# Shaping a nanobody against a large polyvalent protein-associated domain

The target is the Large polyvalent protein-associated domain-containing protein from Bacteria candidate phyla, possibly just one domain of it.

Target sequence: MTYAKYDELLKKKRTWYKAAQKSFCPILKEDIFFTSKGFRHLLYDGLGHARSRKERMYKVGLLPLVIPVIKSATKIDEYKPPAYSEKLKKMVEFWTLQSVVGKQNTTVTVVLRKIGTGNIHFYSVWKKQDRQKTKKPRD

Starting nanobody, numbered sequentially like the target: DVQLQESGGGLVQAGGSLRLSCAASGSISSFYYVGWWRQAPGKEREFVARITPEGRTVLADSVKGRFTISIDSAENTLALQMNRLKPEDTAVYYCFALSSGLYWGQGTQVTVSS

Here is the predicted structure of the unmutated complex.
């Protein structure tokens, strides 16, 4: 993929992301916000390092499946209650949602985060792989 | 392959009202969201409002209490009722539909004179 085609795709995905704004999550009875930091996390890891172009394409390619997962999840796959983050200097809370979505019936995992008293926002996405030993794609 | 066509734009005095409509070629229930963005001269396109097929709405802070978004499932149309219009609402209003892709209408001009 050329740099020009790569940049074009990222612009399209960013515009898509801004248009989504937020999605109501029935299982949490809360709105999930699509923030600029959430989009940045598709491009940079938690330490601020740029992800490879391959990893970026993988994550942004899953982006259209995030809303179906948020809407269709019937249970919380994993919950991490509030814990102090030294990096953020605030309490952080996580939810992991999983659902089979899309035309290919893909099992997709979505992680949601709440920082302090802020809104719950989209944090990460990956495909569940039957043969992987529970190790998640690097966030 | 998704066609969106806006109507109902025009010139109106400040304090007045307009109702925009958007006809969609595909079933509105097949999208995640349908809604409106707008673009004033020399400015970036900005979010106005969106609604889910189930009726859940989001409006931009600048239009809350003044604009109402709705779906007519029988006519397969989207509407934006704009009340208490201000000169700052002057823009081209674009209907949009979001699914795996993002689709735009051609836009309709709304001009609010002071």
């Amino acid at each position: 993929m050329t740099y020009a085609k790569y940049d074009e795709l990222l612009k399209k995905k960013r515009t898509w992301y801004k248009a989504a704004q937020k999605s109501f999550c029935p299982i949490l009875k809360e709105d999930i916000f699509f923030t600029s930091k959430g989009f940045r996390h598709l491009l940079y890891d938690g330490l601020g390092h740029a992800r490879s172009r391959k990893e970026r394409m993988y994550k942004v390619g899953l982006l259209p499946l995030v809303i179906p997962v948020i809407k269709s999840a019937t249970k919380i796959d994993e919950y991490k209650p509030p814990a102090y983050s030294e990096k953020l200097k605030k309490m952080v809370e996580f939810w992991t949602l999983q659902s089979v979505v899309g035309k290919q019936n893909t099992t997709v995992t979505v992680v949601l985060r709440k920082i302090g008293t802020g809104n719950i926002h989209f944090y990460s996405v990956w495909k569940k792989q039957d043969r992987q030993k529970t190790k998640k794609p690097r966030d | 392959d998704v066609q969106l066509q806006e109507s109902g734009g025009g010139l109106v005095q400040a304090g007045g009202s307009l109702r925009l409509s958007c006809a969609a070629s595909g079933s509105i229930s097949s999208f995640y969201y349908v809604g409106w963005w707008r673009q004033a001269p020399g400015k970036e396109r900005e979010f106005v409002a969106r609604i889910t097929p189930e009726g859940r709405t989001v409006l931009a802070d600048s239009v809350k209490g003044r604009f109402t978004i709705s779906i007519d499932s029988a006519e397969n149309t989207l509407a934006l009722q704009m009340n208490r219009l201000k000169p700052e609402d002057t823009a081209v209003y674009y209907c949009f539909a979001l699914s795996s892709g993002l689709y735009w209408g051609q836009g309709t001009q709304v001009t609010v004179s002071s």

Every structure here is generated by a model, and every effect on binding is predicted from those structures rather than measured.

## The CDR3 loop

What happens when S100M replaces a serine in the nanobody's CDR3 with methionine? Predicted affinity rises. Ser100 only grazes the target's Trp16 and Pro64, whereas Met100 rests against Pro64 and Leu65 in a target helix. A long, flexible, nonpolar side chain probably covers greasy surface that serine is too short to reach. This design becomes the baseline, the best so far, on which further changes are made.

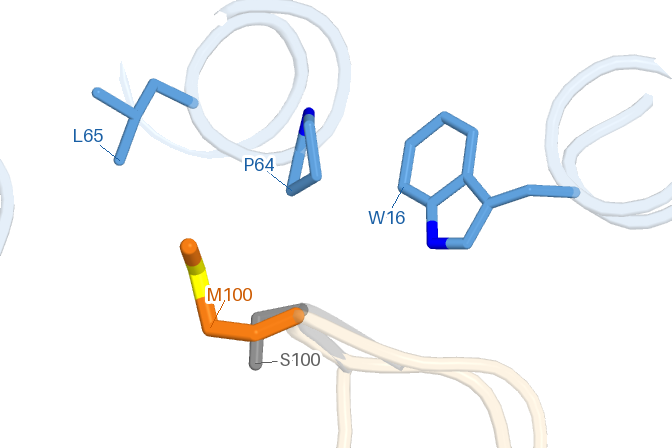
S100M is shown near the target's Trp16, Pro64 and Leu65, with the old side chain in gray, the new one in orange and target residues in blue. Each close-up shows one of several predicted models, with close polar atoms joined by dashes; the text goes by what most predictions agree on, which may be fewer bonds.

How does the loop respond to M100K together with G101F? Predicted affinity falls sharply. The binder's Lys100 still meets the target's Pro64 but loses Leu65, and Phe101 merely brushes the target's Trp16, as glycine did. A charge beside nonpolar surface could be costly, as could a bulky ring that finds no new partner, but this design cannot separate the two. Neither change is kept.

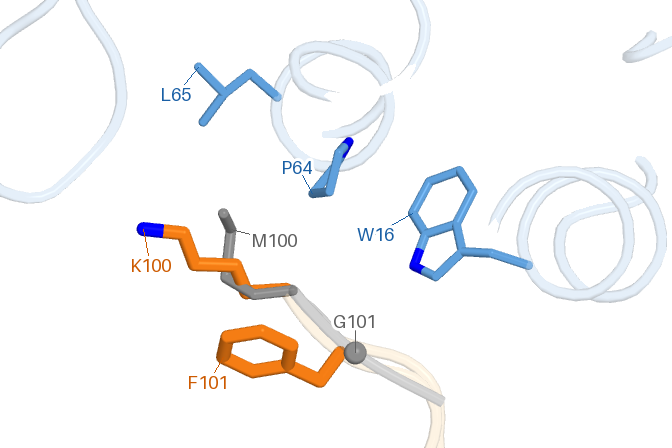
M100K and G101F appear with the target's Trp16, Pro64 and Leu65.

## The tyrosines of CDR1

What if Y32I and Y33G replace the neighboring tyrosines in CDR1? The pair is expected to hurt binding. The binder's Tyr32 lies against the target's Trp16, Pro64, Ile67 and Pro68 and hydrogen-bonds to the Pro64 backbone, while Ile32 keeps only Trp16 and Ile67. The binder's Tyr33 touches the target's Ala20 and Ile67 and bonds to the Lys22 backbone, while Gly33 makes no lasting contact. A salt bridge appears between the binder's Glu54 and the target's Lys71, but it apparently does not make up for the losses, and both tyrosines stay.

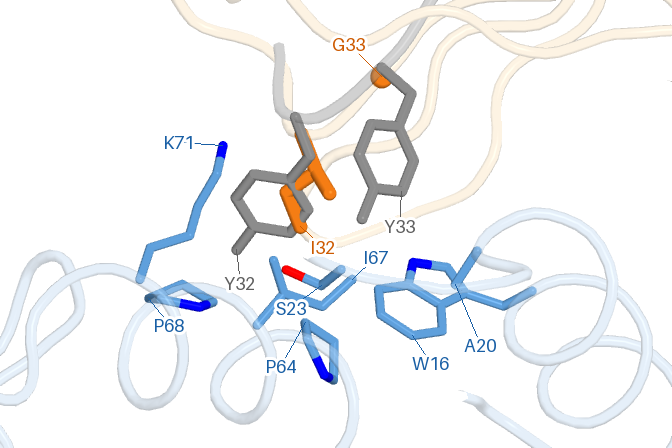
Y32I and Y33G are drawn among the target's Trp16, Ala20, Ser23, Pro64, Ile67, Pro68 and Lys71.

And what does Y32I do by itself? The predicted loss is large, and the model cannot place the nanobody on the target with confidence. Isoleucine has neither tyrosine's broad ring nor its hydroxyl, which may explain why it is a poor substitute. The contacts leave it unclear why this change fares worse alone than it does with Y33G.

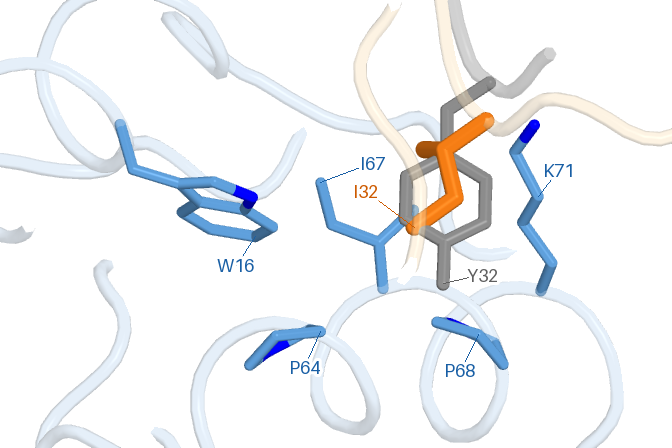
Y32I is shown with the target's Trp16, Pro64, Ile67, Pro68 and Lys71.

Does it matter where the side chain branches, as with leucine in Y32L? Predicted affinity is again lower than the baseline's, though by less than with isoleucine alone. The binder's Leu32 holds on to the target's Ile67 and Pro68 but gives up Trp16 and Pro64, including the hydrogen bond. The bridge from the binder's Glu54 to the target's Lys71 forms here too. Nonpolar character seems to do only part of tyrosine's job, so Tyr32 remains.

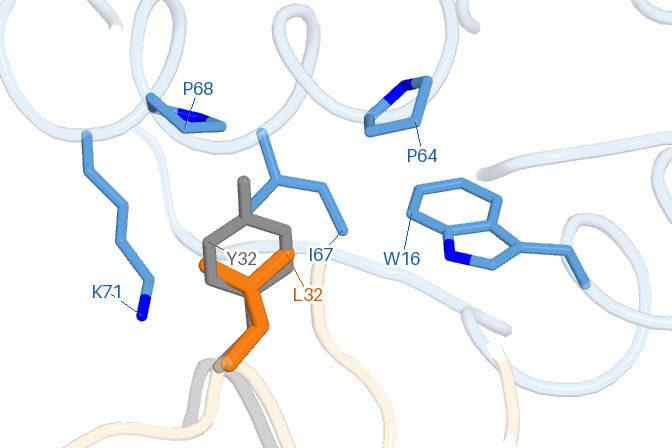
Y32L sits beside the target's Trp16, Pro64, Ile67, Pro68 and Lys71.

## CDR3 and CDR1 along the target's helices

Back in CDR3, what comes of trading serine for isoleucine in S99I? The change is predicted to weaken binding. The binder's residue 99 hydrogen-bonds to the target's Trp16 through its own backbone, and that bond survives the swap. The contacts therefore do not explain the loss. Perhaps a branched side chain strains the loop while gaining nothing to lean on. Ser99 is retained.

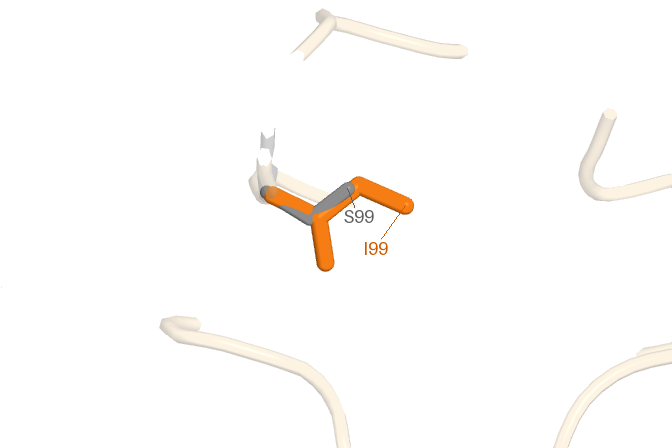
S99I is shown alone, with no target residue close enough to be drawn.

What about changing both loops at once, with Y33I in CDR1 and G101E in CDR3? The result is a predicted gain. The binder's Ile33 keeps the target's Ala20, though it loses Ile67 and the bond to the Lys22 backbone. Meanwhile Glu101 forms a salt bridge with the target's Lys12, where glycine had only a glancing contact with Trp16. Pairing opposite charges is a plausible source of the gain, but this design alone cannot divide the credit. Both changes enter the baseline.

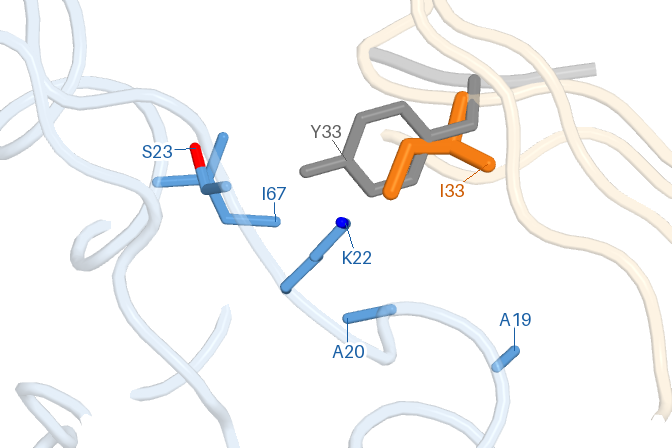
Y33I, one of the two changes, is shown with the target's Ala19, Ala20, Lys22, Ser23 and Ile67.

How does a larger nonpolar residue fare in CDR3, with L98F? Predicted affinity drops steeply. In the baseline, the binder's Leu98 nestles against the target's Trp16, Ala19 and Ala20, all on one helix. With phenylalanine, no reliable bound arrangement emerges. The small alanines let leucine come close to the helix, and a rigid ring may not fit the same space. Leu98 stays.

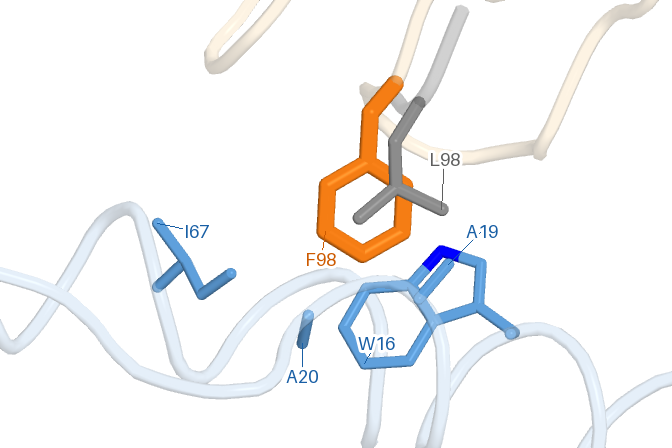
L98F is drawn against the target's Trp16, Ala19, Ala20 and Ile67.

What does a polar amide do in CDR1, with Y32N? It is expected to hurt badly. Of tyrosine's partners on the target, the binder's Asn32 retains only Ile67, losing Trp16, Pro68 and the bond to the Pro64 backbone. The binder's Val58 picks up a contact with the target's Gln21, to little apparent benefit. Asparagine can make hydrogen bonds, but it is probably too short and too polar to span this patch. The change is dropped.

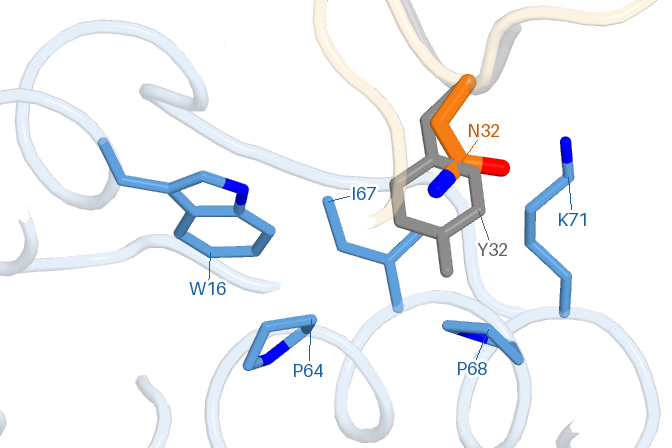
Y32N appears with the target's Trp16, Pro64, Ile67, Pro68 and Lys71.

Threonine offers a hydroxyl and a methyl group, so how does Y32T compare? Predicted affinity is far lower, and the complex has no dependable modelled arrangement. The binder's Tyr32 carries its hydroxyl at the far end of a ring, whereas threonine holds one close to the main chain. It likely can neither reach the target's Pro64 backbone nor cover Trp16, Ile67 and Pro68. The baseline stands.

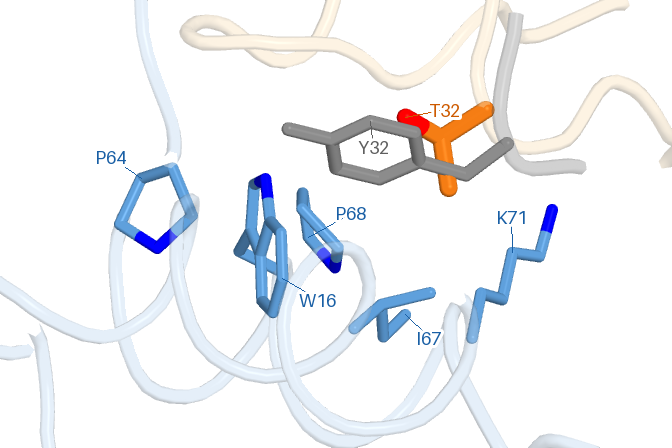
Y32T is pictured near the target's Trp16, Pro64, Ile67, Pro68 and Lys71.

What follows when L98I and S99L alter adjacent CDR3 positions? Together they are predicted to weaken binding greatly. The model no longer settles on a placement, so neither the binder's Leu98 packing nor its Ser99 backbone bond to the target's Trp16 has a clear counterpart. Isoleucine branches nearer the backbone than leucine, and leucine is much bulkier than serine. Either could disturb the loop, and both are set aside.

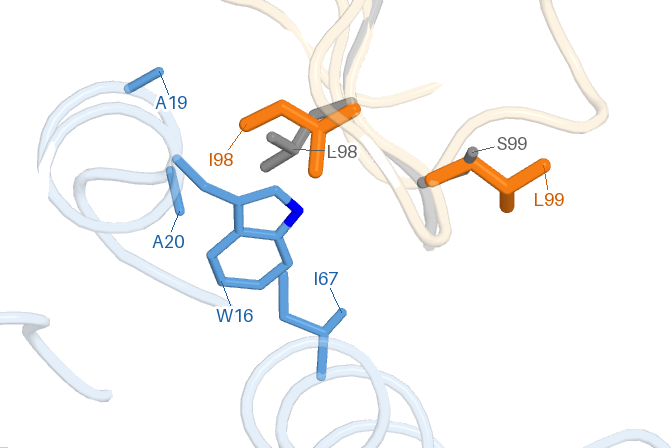
L98I and S99L are shown with the target's Trp16, Ala19, Ala20 and Ile67.

Further along CDR3, what is the effect of a positive charge from L102R? It brings a large predicted loss. The binder's Leu102 lies on the target's Thr15 and Trp16, and with arginine the nanobody's position becomes uncertain. The change removes a nonpolar contact and brings a cation toward a helix that already carries Lys12, Lys13 and Lys18. Both effects could contribute, and Leu102 is kept.

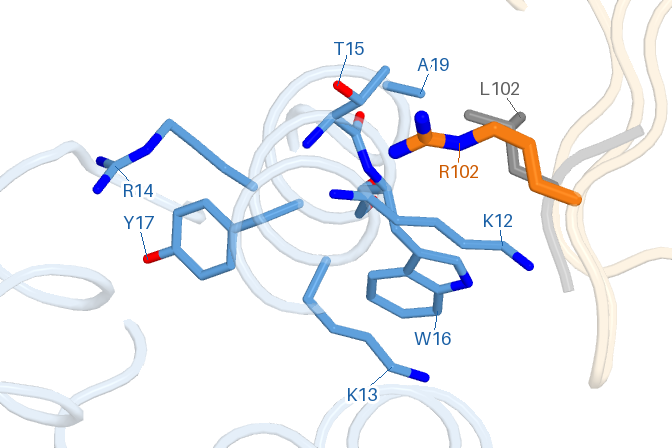
L102R is laid onto the earlier design's pose, beside the target's Lys12, Lys13, Arg14, Thr15, Trp16, Tyr17 and Ala19.

Where does the small serine of Y32S leave CDR1? Predicted affinity falls a long way, with no trustworthy placement on the target. Serine offers almost nothing to replace the ring's contacts with the target's Trp16, Ile67 and Pro68. Taken with the other substitutions at the binder's position 32, this suggests that the site needs breadth and reach as well as a hydrogen-bonding group. Tyr32 stays in place.

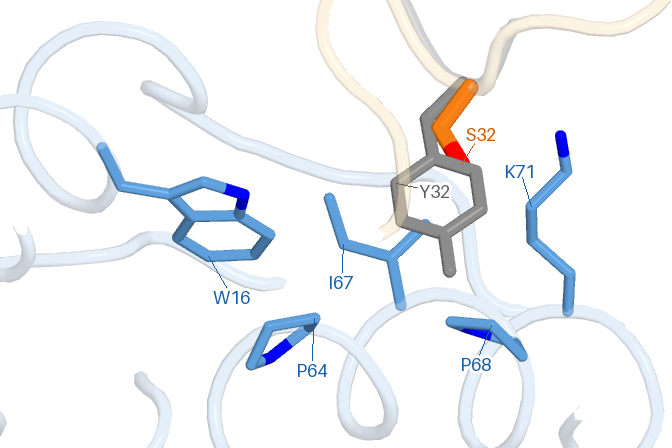
Y32S is displayed with the target's Trp16, Pro64, Ile67, Pro68 and Lys71.

## CDR2 and CDR1 beside the target's strand

What happens in CDR2 when V58D turns valine into aspartate? The change is predicted to strengthen binding. The binder's Val58 simply leans on the target's Lys22, while Asp58 forms a salt bridge with it, which probably makes better use of a charged neighbor. Elsewhere, the backbone of the binder's Tyr32 gains a hydrogen bond to the target's Lys71. The binder's framework residues Trp37 and Phe96 lose touch with the target's Lys18 and Ala19, respectively, so a shift in seating may also play a part. This design is the new baseline.

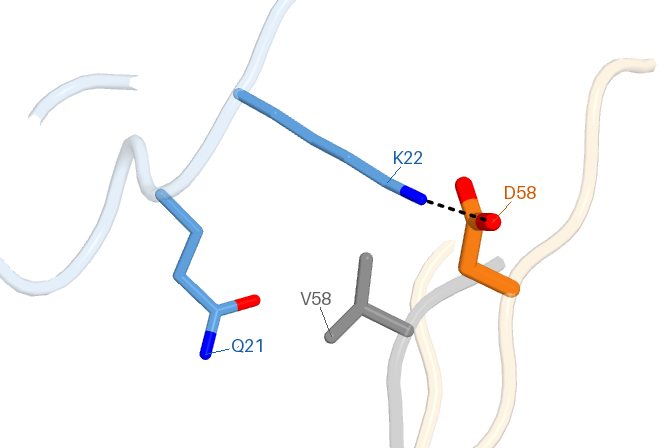
V58D is shown next to the target's Gln21 and Lys22.

What if I33Y now returns tyrosine to CDR1? Predicted affinity is essentially unchanged. The binder's Tyr33 touches the target's Ala20, as isoleucine does, and adds hydrogen bonds to the Lys22 backbone and to Ser23. Such bonds may only repay the cost of pulling polar groups away from water. The tie also suggests that G101E supplied the earlier joint gain, although Asp58 was absent then. The baseline keeps Ile33.

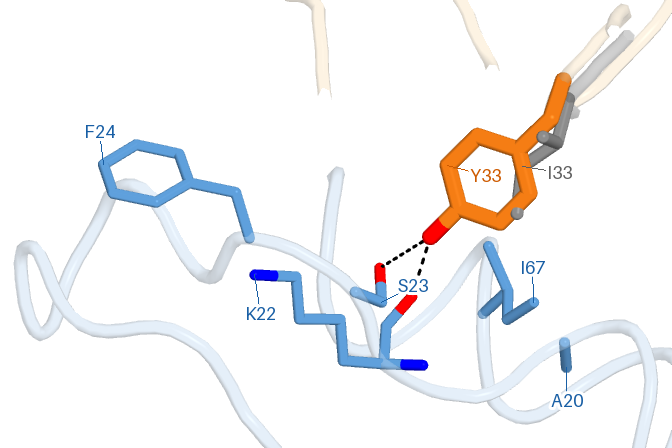
I33Y is drawn with the target's Ala20, Lys22, Ser23, Phe24 and Ile67.

How does CDR2 take to tryptophan in place of arginine, in R56W? Predicted affinity is much lower. The binder's Arg56 lies against the target's Phe24, but Trp56 finds no stable partner, and the bond from the binder's Tyr32 backbone to the target's Lys71 disappears too. Arginine's flexible chain and flat, charged tip can settle onto an aromatic ring, possibly in a way the stiffer tryptophan cannot. Arg56 is retained.

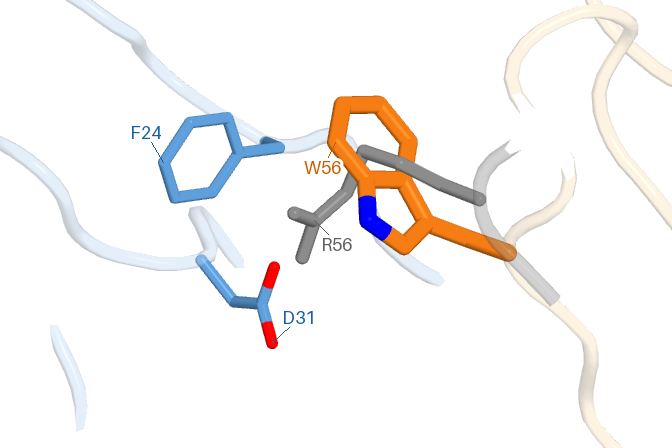
R56W is shown near the target's Phe24 and Asp31.

## What this target wants from a binder

The best design overall carries Y33I, V58D, S100M and G101E. Its predicted affinity is far higher than the starting nanobody's, and its interface is modelled with confidence.

Final sequence: DVQLQESGGGLVQAGGSLRLSCAASGSISSFYIVGWWRQAPGKEREFVARITPEGRTDLADSVKGRFTISIDSAENTLALQMNRLKPEDTAVYYCFALSMELYWGQGTQVTVSS

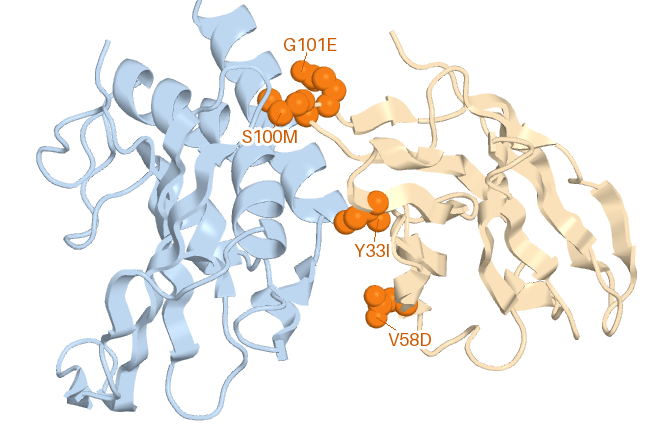
The whole final complex is shown with the target in pale blue, the binder in pale orange and the side chains that differ from the start as orange spheres.

The predictions favor a closely fitted nonpolar center on the target's helices. The binder's Tyr32 spans the target's Trp16, Ile67 and Pro68 and bonds to the Pro64 backbone, and no tested replacement matches it. In CDR3, the favored residues are Leu98 against the target's Trp16, Ala19 and Ala20, Met100 against Pro64 and Leu65, and Leu102 against Thr15, Trp16 and Ala19. The binder's position 99 works through its backbone and does best with the small serine, while position 33 accepts isoleucine or tyrosine.

Around that center, the predictions favor acidic binder residues facing the target's lysines: Glu101 with Lys12, Asp58 with Lys22, and the original Glu54 with Lys71. The binder's Arg56 is worth keeping against the target's Phe24. Its Phe47 and Arg50 also contact the target, at Gln21 and at Ala20 and Lys22 respectively, but are untested.

The same predictions argue against smaller side chains at the binder's position 32, a ring at 98, branched bulk at 99, tryptophan at 56, arginine at 102, and the combination of Lys100 with Phe101.